# Mutating a nanobody against competence damage-inducible protein A

A glutamate projects from a helix beside an isoleucine and a leucine, offering charge and greasy surface side by side. It belongs to the target, competence damage-inducible protein A from Entomoplasmatales. Every structure and outcome here is a computed prediction of the interface, and none is a laboratory measurement.

Target: MVDTGNSTERGLCKILYFLIDCGEQMKILATEVLTILHEQNLKISACESFTGGMFSNKLTNIPGSSKVFVGSFISYSETMKKNIVKVSKRVIKKYGVISQECAEEMVLKTQKLLKSHLTISFTGNAGPTSLENKNVGTAYISILFLGRLESFKFEMKTEDRYKFKIGAVNFAFKEILNLIKK

Starting nanobody: QVQLQESGGGTVQPGGSLKLSCSAAPEPGVTILIMGWFRQAPGQEREFVAGIEWPLGGTYYADSVKGRFTISRDNAMNAVYLQMNSVKAEDTAVYYCAALVSDRNKPPGEYDVYWGQGTQVTVSS

Numbering is sequential along each chain, without antibody conventions, so the target's glutamate is E32. Each step mutates the incumbent, the best nanobody so far, and is compared with it.

## Step 1

In the binder's CDR3, L100 rests against target I28, and S102 hydrogen-bonds to target E32. Would ordering L100→I/S102→N be cause for regret?

Result: Probably; predicted binding gets far worse, and the starting design stays. No reliable docking emerges, so contacts cannot show which mutation is responsible.

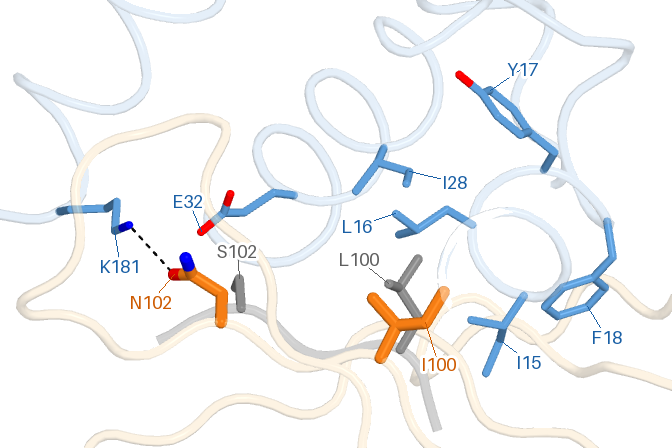
L100→I/S102→N near target I28, E32 and K181, with old side chains gray, new ones orange and target residues blue. Throughout, dashed lines are the polar contacts of just the one model drawn; the text counts only contacts that most of the models share.

## Step 2

CDR2's P55 touches target T35 and H38, while CDR3's Y111 lies against target I28 and hydrogen-bonds to E32. Will the target be bound less tightly after P55→A/Y111→L?

Result: No, more tightly, by prediction, and both mutations enter the incumbent. A55 keeps H38, and L111 touches I28 and E32 without hydrogen bonding. The binder shifts: its W54 loses a backbone bond to target T35, G109 gains one to E32, and L56 reaches G64. This reseating may explain the gain.

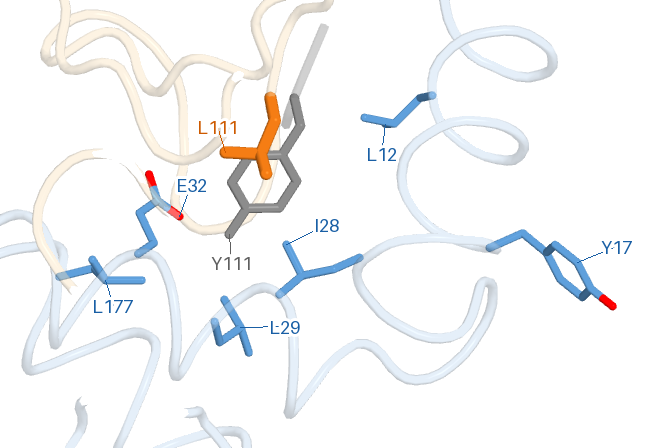
Y111→L near target I28, L29 and E32.

## Step 3

Binder A55 touches target H38, L111 meets I28 and E32, and CDR3's V113 meets L12. Statement: A55→Y/L111→H/V113→Q would impair recognition. True?

Result: True, modelled recognition is impaired, and the incumbent stands. Y55 meets target T35 and E39, and H111 hydrogen-bonds to E32, but Q113 only grazes I15. The binder shifts and loses G109's bond. Giving up the nonpolar contact with L12 may contribute.

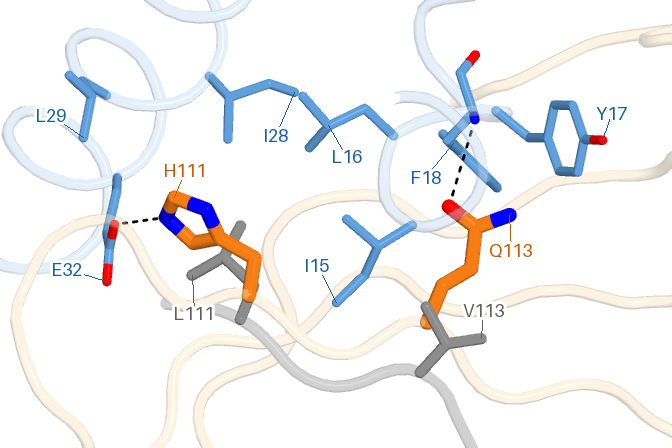
V113→Q/L111→H near target I15, I28 and E32.

## Step 4

CDR2's L56 nestles against target L34, H38 and G64, and its backbone bonds to K67. Is L56→Y an order to regret?

Result: Probably; computed binding worsens, so leucine stays. Y56 hydrogen-bonds to target L34's backbone and touches P63 and G64, but loses H38 and K67. The ring seems too bulky to sit as leucine does.

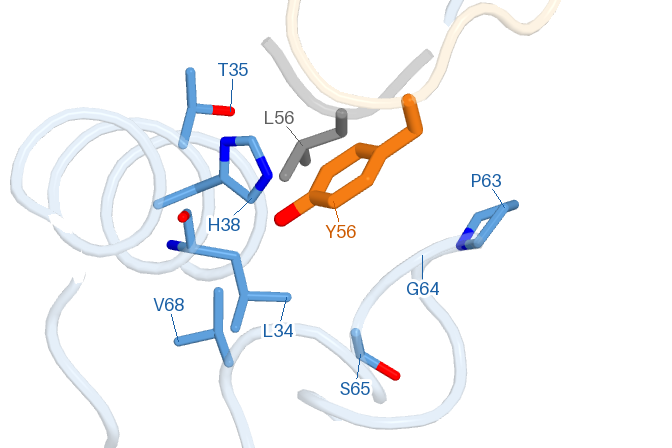
L56→Y near target L34, H38, P63 and G64.

## Step 5

CDR1's I34 contacts target L19 and I20, and binder L111 covers target I28 and E32. Does I34→S/L111→G loosen the hold?

Result: Yes, the predicted hold is far looser, and neither mutation is kept. The binder finds no dependable placement. Both mutations remove hydrophobic surface, a plausible cause.

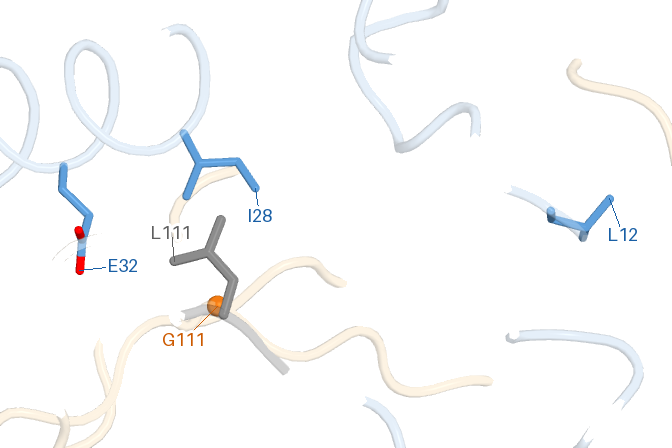
L111→G near target L12, I28 and E32.

## Step 6

CDR2's E53 touches target P63, L111 meets I28 and E32, and CDR3's D112 brushes T8. Statement: E53→I/L111→Y/D112→A would impair recognition. True?

Result: Not true; predicted recognition improves, and all three mutations carry forward. I53 keeps target P63, A112 grazes G5, and Y111 adds L29 and an E32 hydrogen bond. Binder L100 gains I28, A55 trades H38 for T35, and G109's bond to E32 disappears. Broader packing and fewer acidic side chains may both help, though no mutation is isolated.

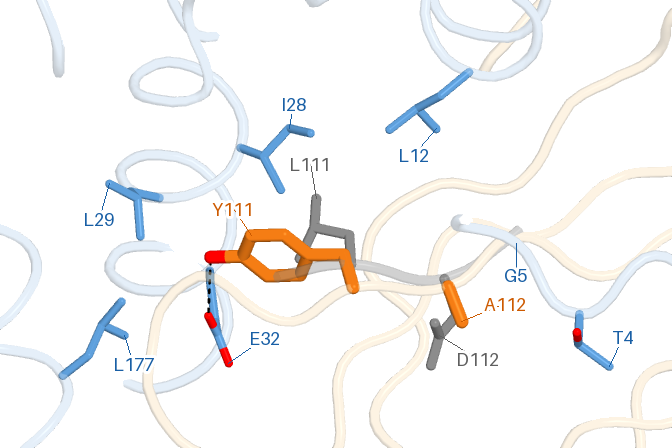
L111→Y/D112→A near target G5, I28, L29 and E32.

## Step 7

Binder L56 still touches target L34, H38 and G64, with its backbone bonded to K67. Would L56→Y be a regrettable order in this background?

Result: Probably; predicted binding gets far worse, and leucine remains. Y56 keeps those neighbours and hydrogen-bonds to target P63's backbone, but the K67 bond is again lost. The ring may push the loop out of position.

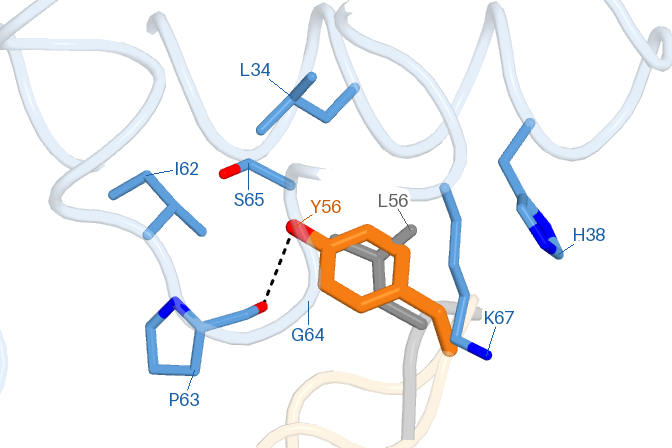
L56→Y near target L34, H38, P63 and K67.

## Step 8

CDR1's V30 has no lasting target contact, and binder A112 only skims target G5. Will the target be held less tightly after V30→I/A112→P?

Result: No, about equally tightly in the model, so the incumbent stays. Neither new residue engages the target steadily, which probably explains the indifference.

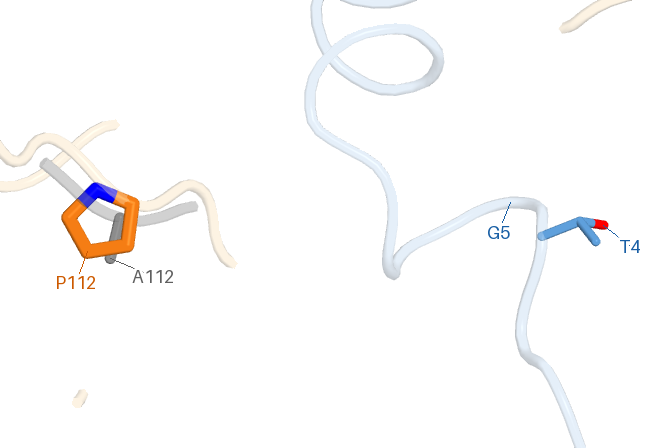
A112→P near target T4 and G5.

## Step 9

CDR2's W54 makes no consistent target contact in the incumbent. Statement: W54→L would impair recognition. True?

Result: Not true; computed recognition improves, and L54 joins the incumbent. It makes no steady contact either, but neighbouring I53 moves from target P63 to T31, and framework R73 nears the similarly charged target K67. The contacts offer no clear explanation; a smaller side chain may let the loop settle.

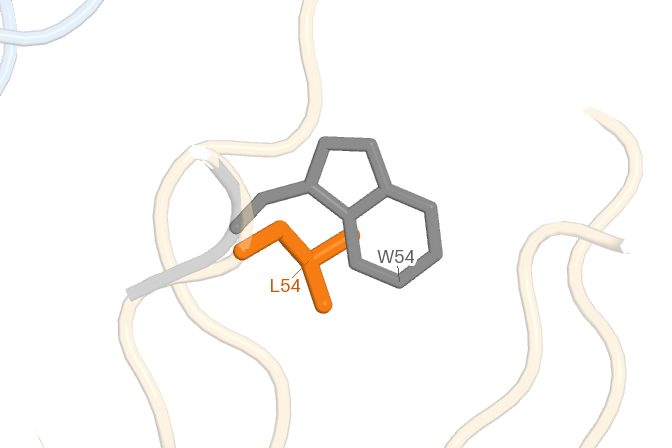
W54→L, with no target residue close enough to draw.

## Step 10

CDR3's R104 leans on target I36 and forms a salt bridge with E39. Would ordering R104→Q bring regret?

Result: Not really; predicted binding is about unchanged, and arginine stays. Q104 gives up those contacts and only brushes target K181. The salt bridge seems to add little, as is common where water competes for the charges.

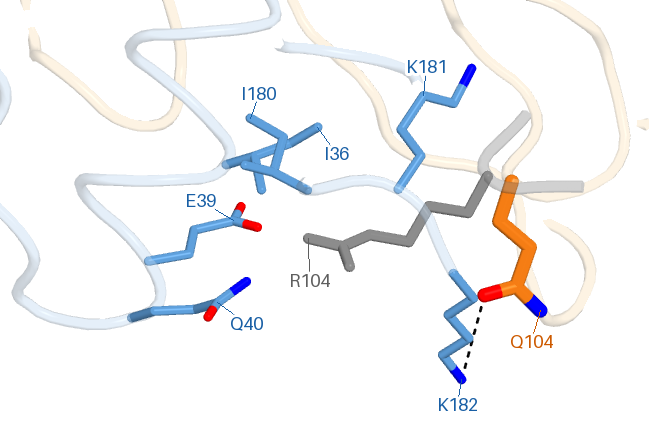
R104→Q near target I36, E39 and K181.

## Step 11

Binder S102 hydrogen-bonds to target E32. Is the target bound less tightly after S102→D?

Result: Yes, far less tightly by prediction, so serine stays. D102 gains a salt bridge to target K181 but brings negative charge against E32, while binder D103 loses its backbone bond to K181. Repulsion in place of a hydrogen bond likely outweighs the new bridge.

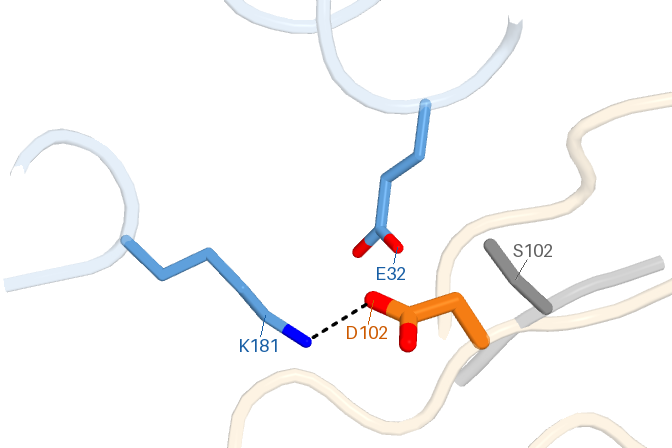
S102→D near target E32 and K181.

## Step 12

Binder L54 has no steady partner, L56 meets target L34, H38, G64 and K67, and Y111 covers I28 and L29 while bonding to E32. Statement: L54→W/L56→V/Y111→F would impair recognition. True?

Result: True, modelled recognition is greatly impaired, and nothing is kept. W54 remains uninvolved, V56 loses target L34, and F111, lacking a hydroxyl, loses E32. Either loss may matter, as may undoing step 9.

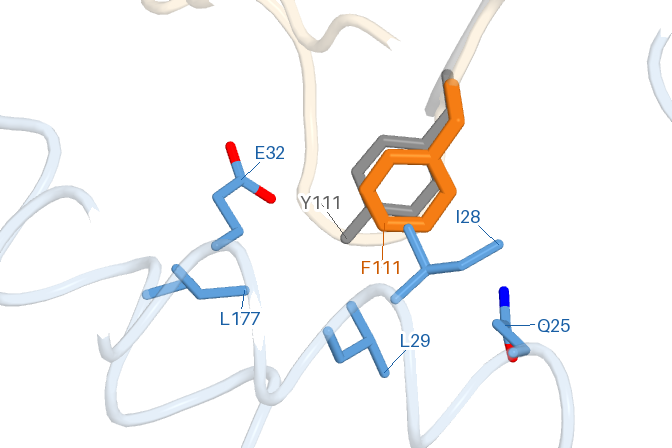
Y111→F near target I28, L29 and E32.

## Step 13

Binder Y111 spans target I28 and L29 and hydrogen-bonds to E32. Is Y111→E an order to regret?

Result: Probably; expected binding worsens, and tyrosine stays. E111 retains target I28, loses L29 and places its charge near E32. Repulsion and reduced packing are the likely costs.

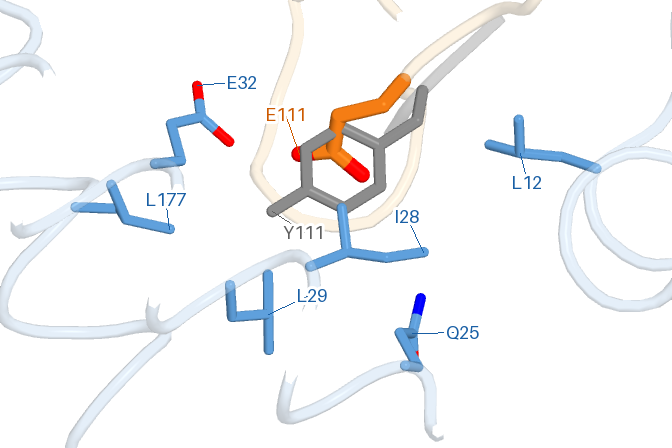
Y111→E near target I28, L29 and E32.

## Step 14

In CDR2, T59 grazes target P63 and Y60 rests on it, while Y111 engages target I28, L29 and E32. Does T59→S/Y60→I/Y111→N weaken the grip?

Result: Yes, the predicted grip is far weaker, and the incumbent holds. S59 still grazes target P63, and I60 touches P63 and L19, but N111 keeps only I28. Asparagine's short reach is a suspect, though the other mutations may contribute.

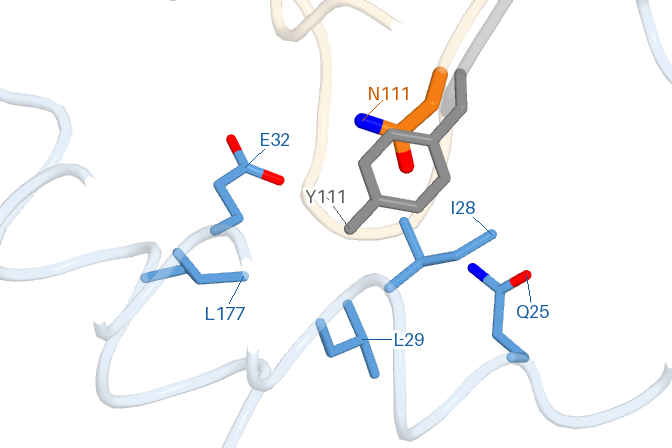
Y111→N near target I28, L29 and E32.

## Step 15

CDR1's L33 sits against target E32 and T35. Statement: L33→Y would impair recognition. True?

Result: True, predicted recognition suffers greatly, and leucine stays. Y33 keeps those neighbours and hydrogen-bonds to E32, yet binder D103 and K106 lose their backbone bonds to target K181, and P108 loses K174. The larger ring may displace CDR3.

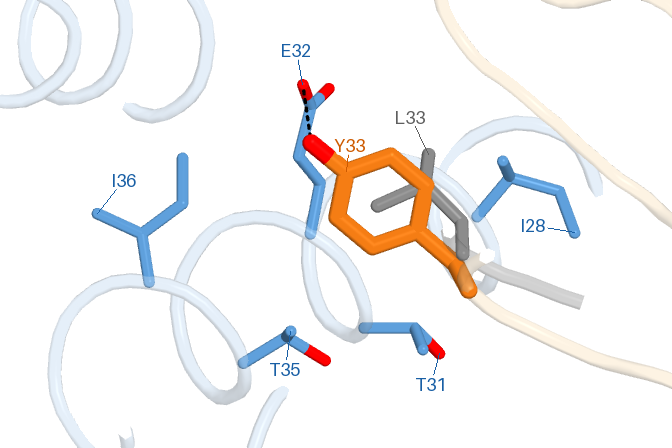
L33→Y near target E32 and T35.

## The resulting design

The best design comes from step 9 and carries E53→I/W54→L/P55→A/D112→A, with Y111 restored. Its interface is confidently modelled, and its predicted binding is far better than the starting nanobody's.

Final nanobody: QVQLQESGGGTVQPGGSLKLSCSAAPEPGVTILIMGWFRQAPGQEREFVAGIILALGGTYYADSVKGRFTISRDNAMNAVYLQMNSVKAEDTAVYYCAALVSDRNKPPGEYAVYWGQGTQVTVSS

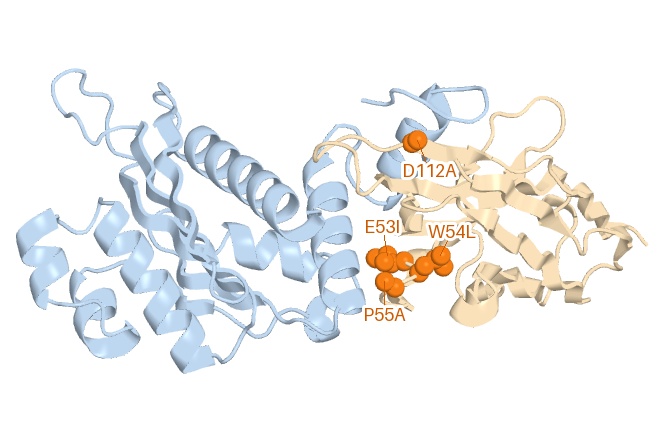
The whole final complex, with the target pale blue, the binder pale orange and side chains differing from the start as orange spheres.

## What the target wants

Around target E32, the predictions favor uncharged partners: serine at binder position 102 to donate a hydrogen bond, and tyrosine at 111 to donate another while covering target I28 and L29. Leucine at 111 also appears in an improved design, suggesting that hydrophobic coverage matters there.

They favor leucine over tyrosine at binder positions 33 and 56, and over tryptophan at 54. The favored design also keeps I34, L100 and V113 against target L19, I28 and L12, with CDR3's backbone bonded to target K181. Binder positions 30, 104 and 112 tolerate the substitutions tried.

The predictions argue against acidic side chains beside target E32, stripping away hydrophobic contacts, and bulky rings that gain a hydrogen bond at the expense of existing backbone bonds.